The site to be bound poses a mixed chemical problem. It is a stretch of β-structure and its turn, where backbone groups need hydrogen-bond partners, aliphatic side chains need cover from water, and charged residues line the rim. The target is a bacterial ArnR1-like winged helix-turn-helix domain-containing protein, and the binder is a 119-residue nanobody.

Target sequence: MPCISSDGSLSAAAKKVMAAMENPIALEAVSASSGLPLYQIRSSVRELVEAGLVAVLGDHYVITEEGRRKLAEQR

Starting nanobody: QVKLQESGGGLVQPGGSLRLSCASSVPISGLKANGWYRQAPGKQRELVAGILPNGEKLYADSVKGRFTISRDDAKNTVFLQMNSLTTEDTAVYYCNAVRDTGGGQYNYWGQGTQVTVSS

The two are predicted to dock like this:
């Protein structure tokens, strides 16, 4: 299931992953806190990074300003 | 391929300052994100500071108010100004850059520069 629909809405999984990335975090820690398997998180994060909603910084991932705005719109 | 070269490390007394530089083989204006990590003996590598794609700056709590990350596009260089150093800041410091190739984002690391804070 894609994290971002054609109308721009975020899936529940995408929202959960993004909410875990308020501070820079490694994907293994997202998996531990969310209960989602790492392969699913990697797939979701790939989509979110391509969309500009999450950024890579070294070994960590963090929500971008656009990602925060998008997440707030979907609450 | 992006090559990163750190400089500016060395030995300094507690309370002193150092300025680290990270020179890039490609224009840094085209890089997506820049960061500094450090690794002390026996510890895991930790994020020290970063600049996100929108220019937002992040700092580890342990360095806030003492360290400043910046970049100079004309010099193709990212800097870490380190003030009020303590022995807890002793580590190898690595610069990092993220490049967006359109098909994915790639992480590049320098070789590291030693910072030793000792009286």

Every verdict on binding comes from a calculation on a predicted structure, and nothing is measured. Residues are numbered sequentially along each chain, without an antibody numbering scheme, and all mutations are in the binder.

In the starting model, binder Y37, N96 and N107 hydrogen-bond to the backbone of the target's L57–G58–D59 turn. Binder W109 rests against that turn, and R45 pairs with target D59. Binder L47, L52 and L58 cover a hydrophobic patch of target P24, L57 and V62, while binder P53 and V98 meet target A55 and V56, respectively. Each variant is built on and compared with the incumbent, the best design so far.

## Variant 1: I28→T

From what the model says, I28→T likely enhances binding, and it is carried forward. Neither isoleucine nor threonine at this CDR1 position keeps a contact with the target, so the contacts do not explain the gain.

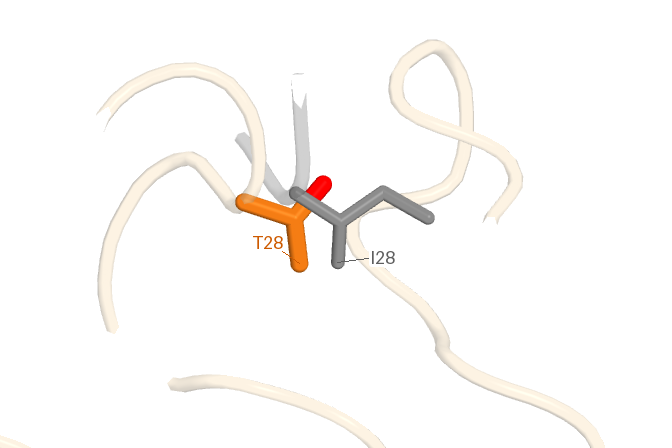
I28→T, with the old side chain gray and the new one orange; target residues, blue in close-ups, are too distant to be drawn here. Here and below, any dashes link polar atoms that lie close in one sampled model; only those that persist from model to model count as bonds in the text.

## Variant 2: E56→N

The modeled complex suggests that E56→N loosens binding relative to the incumbent, which stays. In CDR2, E56 forms a salt bridge with target R68 while lying near the like charge of target E65. Neutral asparagine loses the bridge and only grazes E65. The attraction appears to be worth more than relief from the repulsion.

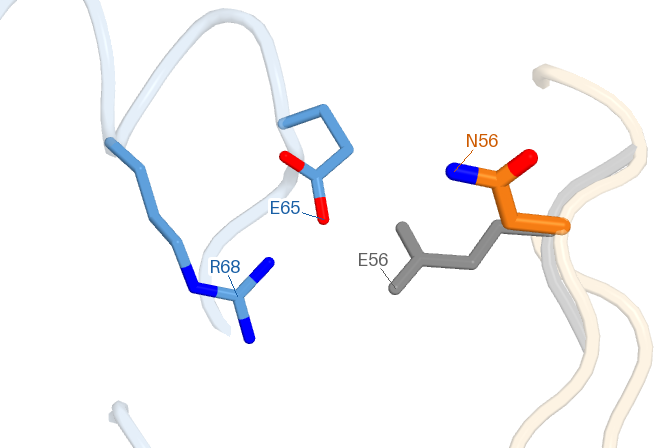
E56→N with target E65 and R68.

## Variant 3: R99→K/D100→R

Our calculations indicate that R99→K/D100→R favors complex formation, and both CDR3 mutations join the incumbent. Position 99 has no lasting target contact before or after. D100 has none either, but the longer, positive R100 reaches target E50 and forms a salt bridge. That is the likeliest source of the gain, although the mutations are not tested separately.

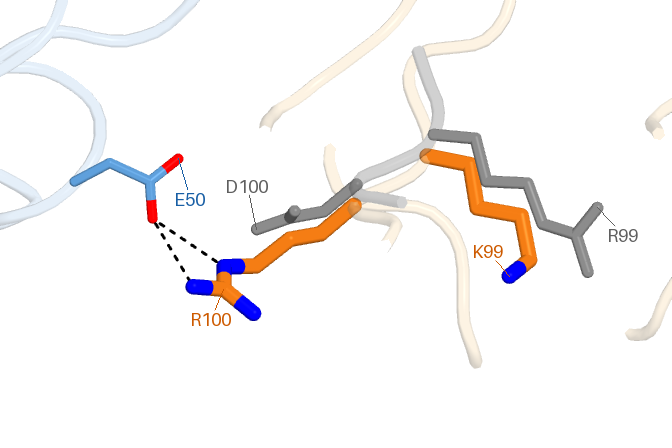
R99→K/D100→R with target E50.

## Variant 4: N34→S/E56→Y

According to the model, N34→S/E56→Y likely diminishes binding, so it is dropped. CDR1 position 34 only brushes target L57 with either side chain. Tyrosine at 56 gives up the bridge to target R68, and packing on target L57 shifts from binder L58 to L52. The lost bridge is a plausible cause, in line with variant 2, though S34 may contribute.

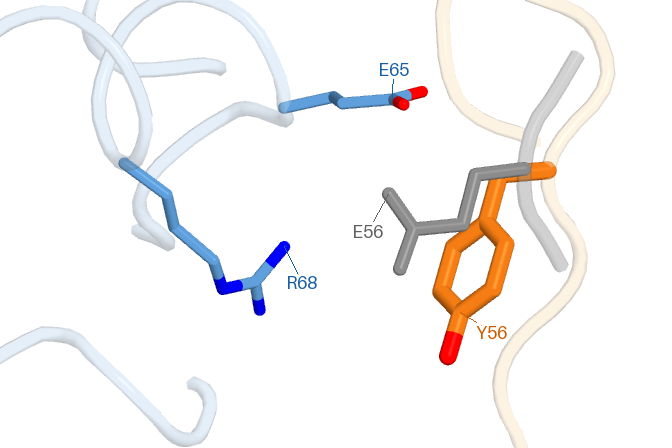
E56→Y with target E65 and R68.

## Variant 5: Q105→L

The modeled complex suggests that Q105→L loosens binding, and glutamine stays. In CDR3, Q105 lies against target V49, whereas leucine only skims target V49 and V56. The shorter, branched side chain may lack the reach to put its hydrophobicity to use.

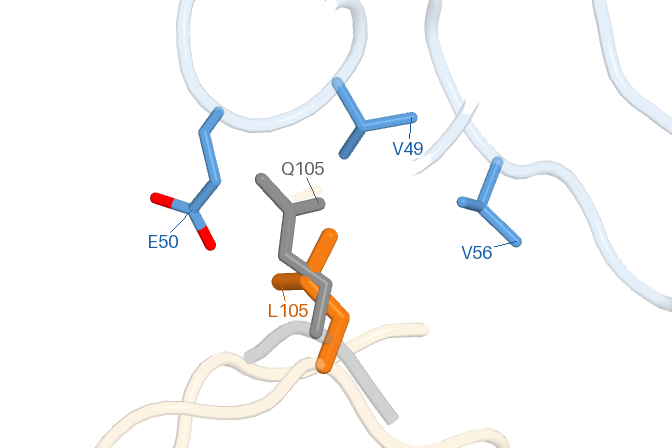
Q105→L with target V49, E50 and V56.

## Variant 6: G50→E/L52→I

Our calculations indicate that G50→E/L52→I strongly disfavors complex formation, and the pair is discarded. In the incumbent's CDR2, G50 sits just within reach of target L57, and L52 covers target V62. The variant cannot be placed reliably on the target, so its contacts are unknown. Crowding a charge against a hydrophobic patch is a reasonable suspect, but the change of branching at 52 cannot be excluded.

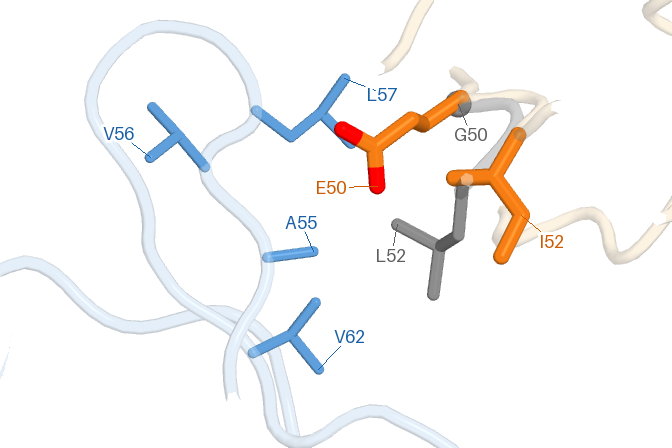
G50→E/L52→I laid onto the earlier design's pose, with target A55, V56, L57 and V62.

## Variant 7: A33→V/R100→Q

From what the model says, A33→V/R100→Q likely diminishes binding greatly, and the incumbent stands. Glutamine loses the salt bridge to target E50, while valine in CDR1 loses alanine's light touch on target V56 and L57. Binder L47 also comes off target L57 and V98 off target V56, with binder L52 and Q105 taking up those contacts. Both the missing charge and the rearranged packing may matter.

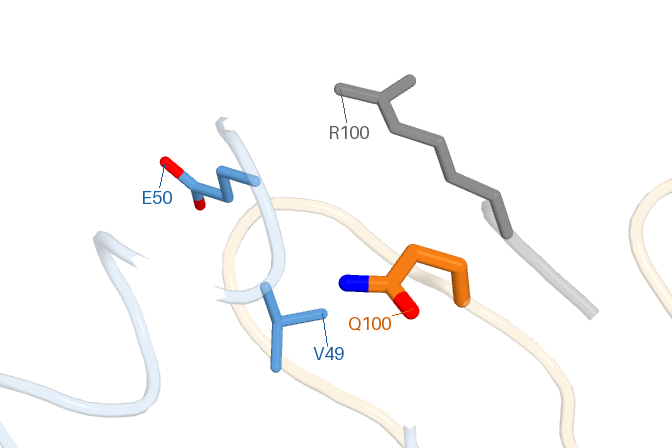
R100→Q with target V49 and E50.

## Variant 8: G104→D

The modeled complex suggests that G104→D leaves binding about unchanged, and it is not kept. This CDR3 glycine grazes target E50, and aspartate grazes target R46 instead. The charges are complementary, but no salt bridge forms, which may be why nothing is gained.

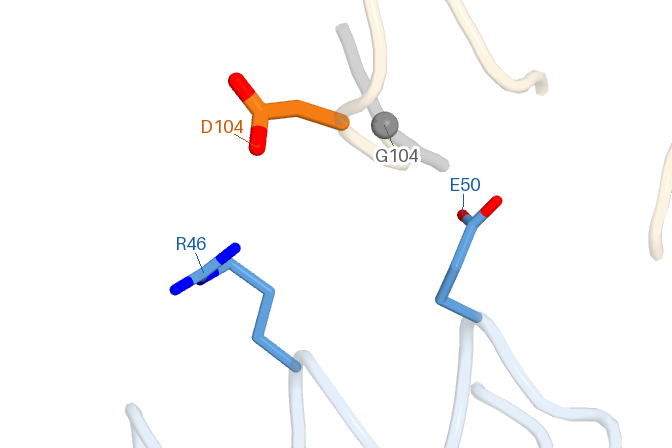
G104→D with target R46 and E50.

## Variant 9: V98→K

Our calculations indicate that V98→K strongly disfavors complex formation, so valine stays. In CDR3, V98 makes a nonpolar contact with target V56. With lysine, the model finds no dependable binding arrangement. A long, charged side chain is probably hard to accommodate where a compact one shields the target from water.

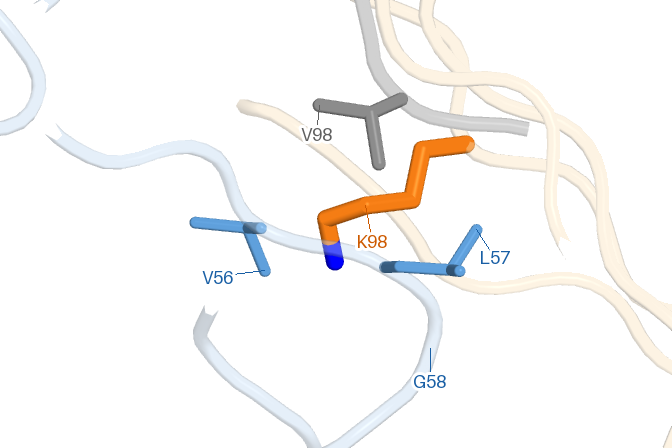
V98→K with target V56, L57 and G58.

## Variant 10: N34→L/V98→M

By the model's account, N34→L/V98→M likely diminishes binding sharply, and neither mutation is kept. L34 remains marginal to target L57, and M98 still meets target V56. Elsewhere, binder Q105 leaves target V49, and binder L52 replaces L58 on target L57. The new side chains may displace their neighbors, but the contacts do not clearly explain so large a loss.

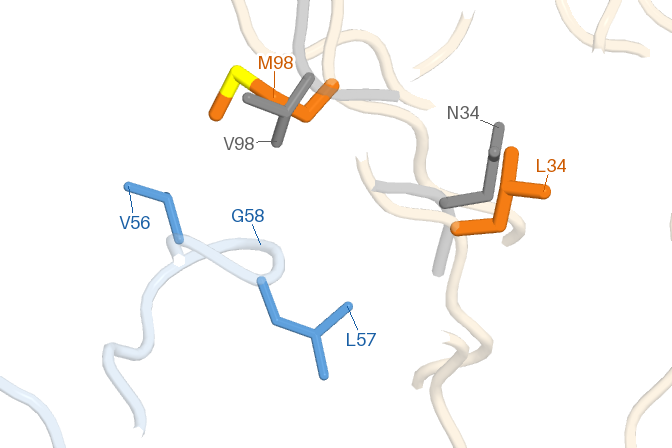
N34→L/V98→M with target V56, L57 and G58.

## Variant 11: Q105→D

The modeled complex suggests that Q105→D loosens binding, and the incumbent is retained. Like leucine, aspartate trades glutamine's packing on target V49 for glancing contact with V49 and V56. Since a nonpolar and a charged replacement behave alike, their shorter reach seems the common problem.

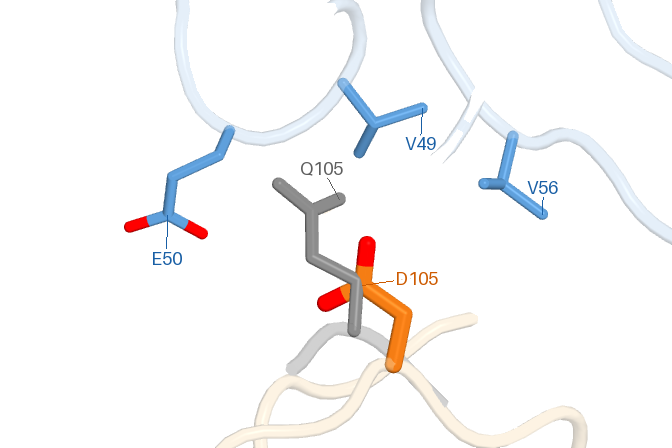
Q105→D with target V49, E50 and V56.

## Variant 12: G50→L/R100→H

Our calculations indicate that G50→L/R100→H strongly disfavors complex formation, and it is set aside. Histidine loses the bridge to target E50. Leucine settles on target P24 and L57, and binder A33 and Y37 also gain contact with L57. However, binder L47 shifts from target L57 to H60, and binder L52 and P53 leave target V62 and A55. Either mutation could account for much of the loss.

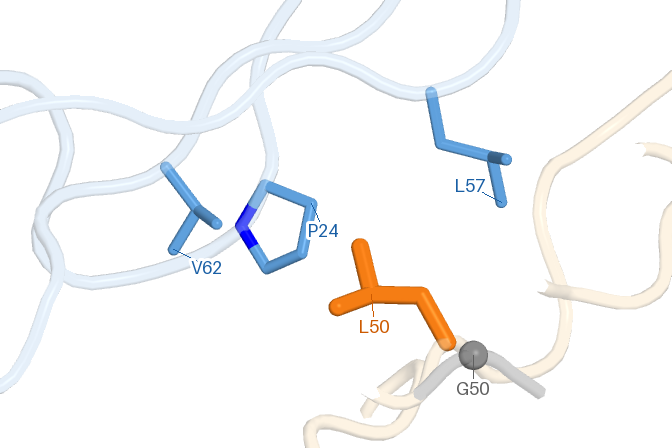
G50→L with target P24, L57 and V62.

## Variant 13: R100→K

From what the model says, R100→K likely has little effect on binding, so arginine stays. Lysine preserves the salt bridge with target E50. Set beside the variants carrying glutamine or histidine, this suggests that a positive charge on a long side chain is what matters here.

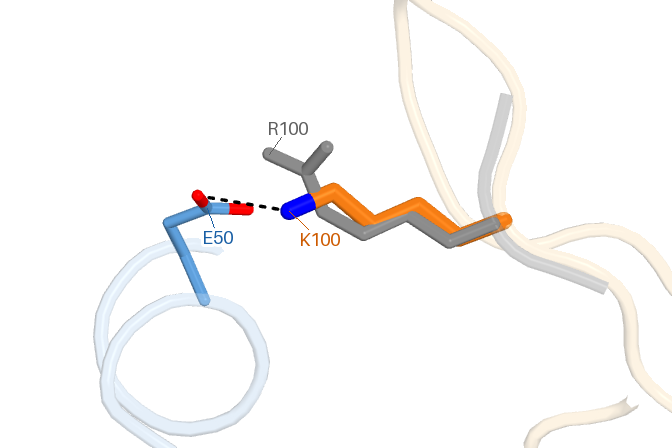
R100→K with target E50.

## Variant 14: G50→P

The modeled complex suggests that G50→P loosens binding greatly, and glycine is retained. Proline makes only faint contact with target P24 and L57. Binder L47 moves from target L57 to H60, and binder E56 loses its bridge to target R68. A new hydrogen bond from Q105 to the backbone of target V54 and packing of N107 on target V56 do not compensate. Proline, with its constrained ring and missing amide hydrogen, may distort the start of CDR2.

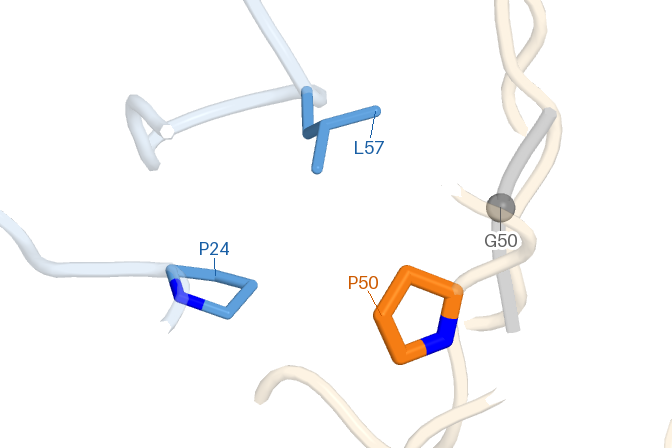
G50→P with target P24 and L57.

## Variant 15: A33→T

Our calculations indicate that A33→T favors complex formation, and it enters the incumbent. Alanine only brushes target V56 and L57, while threonine hydrogen-bonds to the backbone of V56. Similarly sized valine makes no such bond in variant 7, so the hydroxyl is probably the useful feature, though that variant also changes position 100.

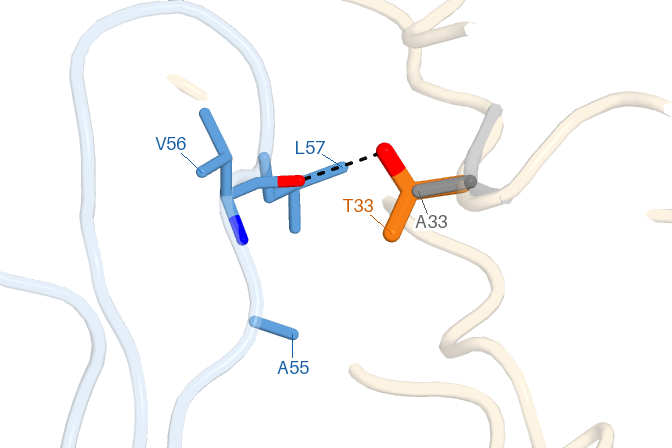
A33→T with target A55, V56 and L57.

## Variant 16: G50→L

According to the model, G50→L alone likely diminishes binding greatly, and it is rejected. Leucine again lies on target P24 and L57, and binder T33 and Y37 gain packing on the target strand. In exchange, binder L47 and P53 lose target L57 and A55, and binder R45 loses its bridge to target D59. With R100 intact, this loss belongs to position 50, where glycine apparently leaves the room that the surrounding interface needs.

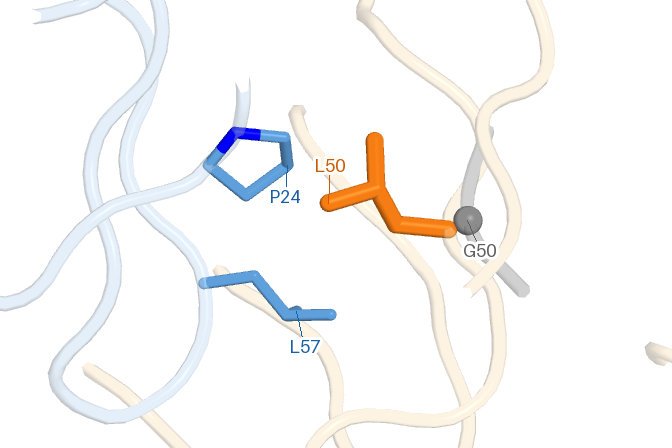
G50→L with target P24 and L57.

## Variant 17: N96→Y

The modeled complex suggests that N96→Y loosens binding, so asparagine stays. In CDR3, N96 hydrogen-bonds to the backbone of target G58, and tyrosine replaces that bond with packing on target L57 and G58. Binder T33 and L52 take over from L47 and L58 on target L57, and Y37 gains a bond to the backbone of target H60. A small amide seems to suit the turn better than a bulky ring.

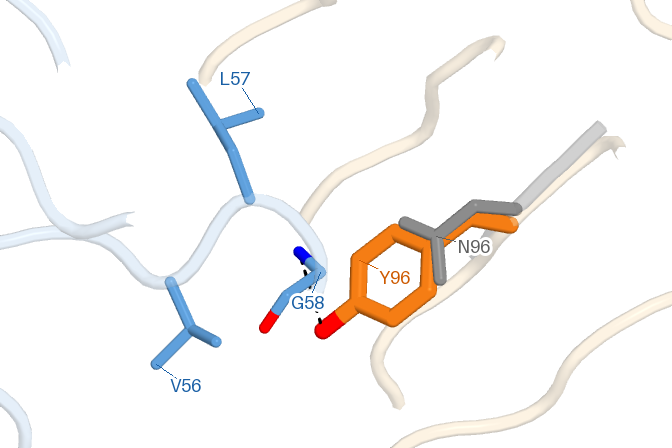
N96→Y with target V56, L57 and G58.

## Variant 18: L58→Y/G103→K

Our calculations indicate that L58→Y/G103→K is roughly neutral toward complex formation, and it is not adopted. In CDR2, leucine spans target P24, L57 and V62, while tyrosine keeps only P24. Binder L47 gains contact with target H60. In CDR3, K103 grazes target E50 as glycine does, forming no salt bridge. The mutations may each be tolerated or may offset one another.

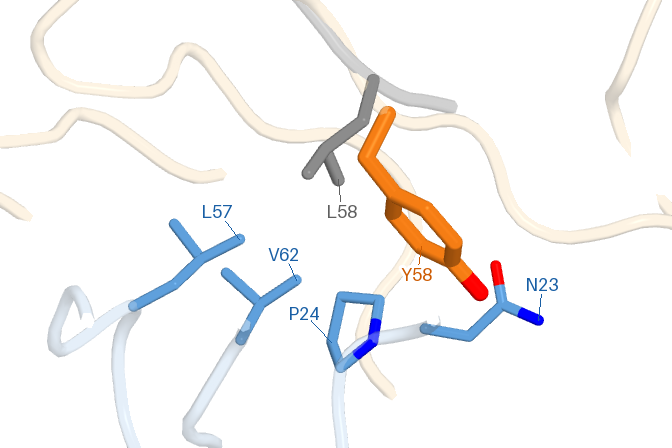
L58→Y with target N23, P24, L57 and V62.

## Variant 19: T33→W/Q105→R

From what the model says, T33→W/Q105→R likely diminishes binding severely, and the incumbent stands. The mutations replace the threonine bonded to target V56 and the glutamine resting on target V49. No trustworthy complex emerges, so new contacts cannot be read. Tryptophan may be too large to sit beside the strand, but its effect cannot be separated from that of arginine.

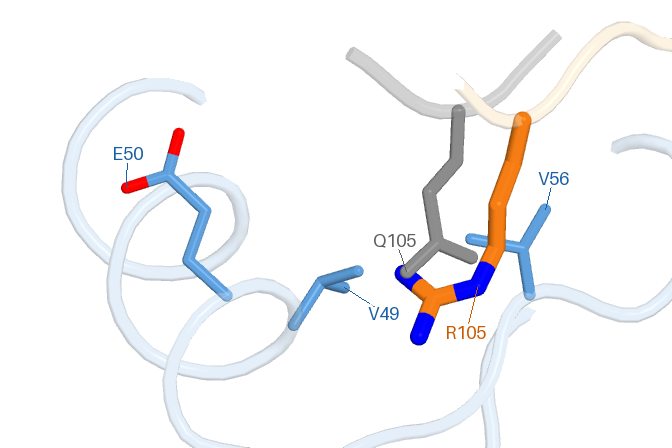
Q105→R with target V49, E50 and V56.

## The resulting design

The best design overall is variant 15, which carries I28→T/A33→T/R99→K/D100→R. It is predicted to bind far better than the starting nanobody, and its interface is modeled with confidence.

Final sequence: QVKLQESGGGLVQPGGSLRLSCASSVPTSGLKTNGWYRQAPGKQRELVAGILPNGEKLYADSVKGRFTISRDDAKNTVFLQMNSLTTEDTAVYYCNAVKRTGGGQYNYWGQGTQVTVSS

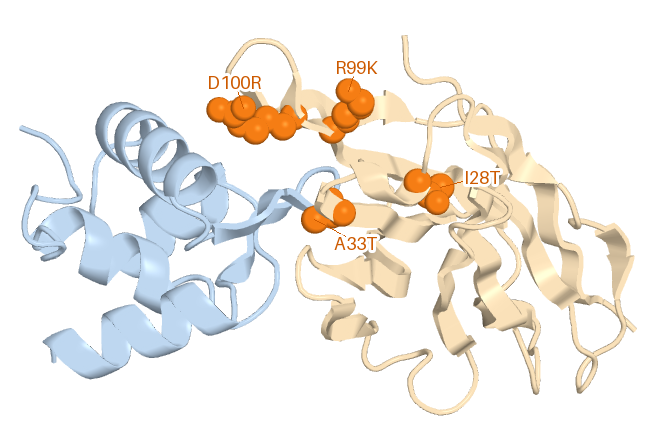
The final complex, with the target pale blue, the binder pale orange and the side chains that differ from the start as orange spheres.

## What this target wants

The predictions favor hydrogen bonds to the backbone of the target's strand and turn, from threonine at binder 33 to target V56 and from asparagine at 96 to target G58. Binder Y37, R45, N107 and W109 also hold the turn, and L47 and P53 supply nonpolar packing, although none of these is varied. Binder L52 and L58 complete the cover of the hydrophobic patch, with tyrosine tolerated at 58 alongside K103. Compact valine is favored at 98 against target V56, and glutamine at 105 reaches target V49.

At the rim, the models favor complementary charges: glutamate at binder 56 for target R68, and arginine or lysine at 100 for target E50. Threonine at 28 is also favored, for no reason visible in the contacts.

The predictions argue against replacing binder G50, putting lysine at 98 or a bulky ring at 96, shortening 105, or removing the charge at 56 or 100. Added hydrophobic contact is not favored when it displaces existing packing, hydrogen bonds or salt bridges.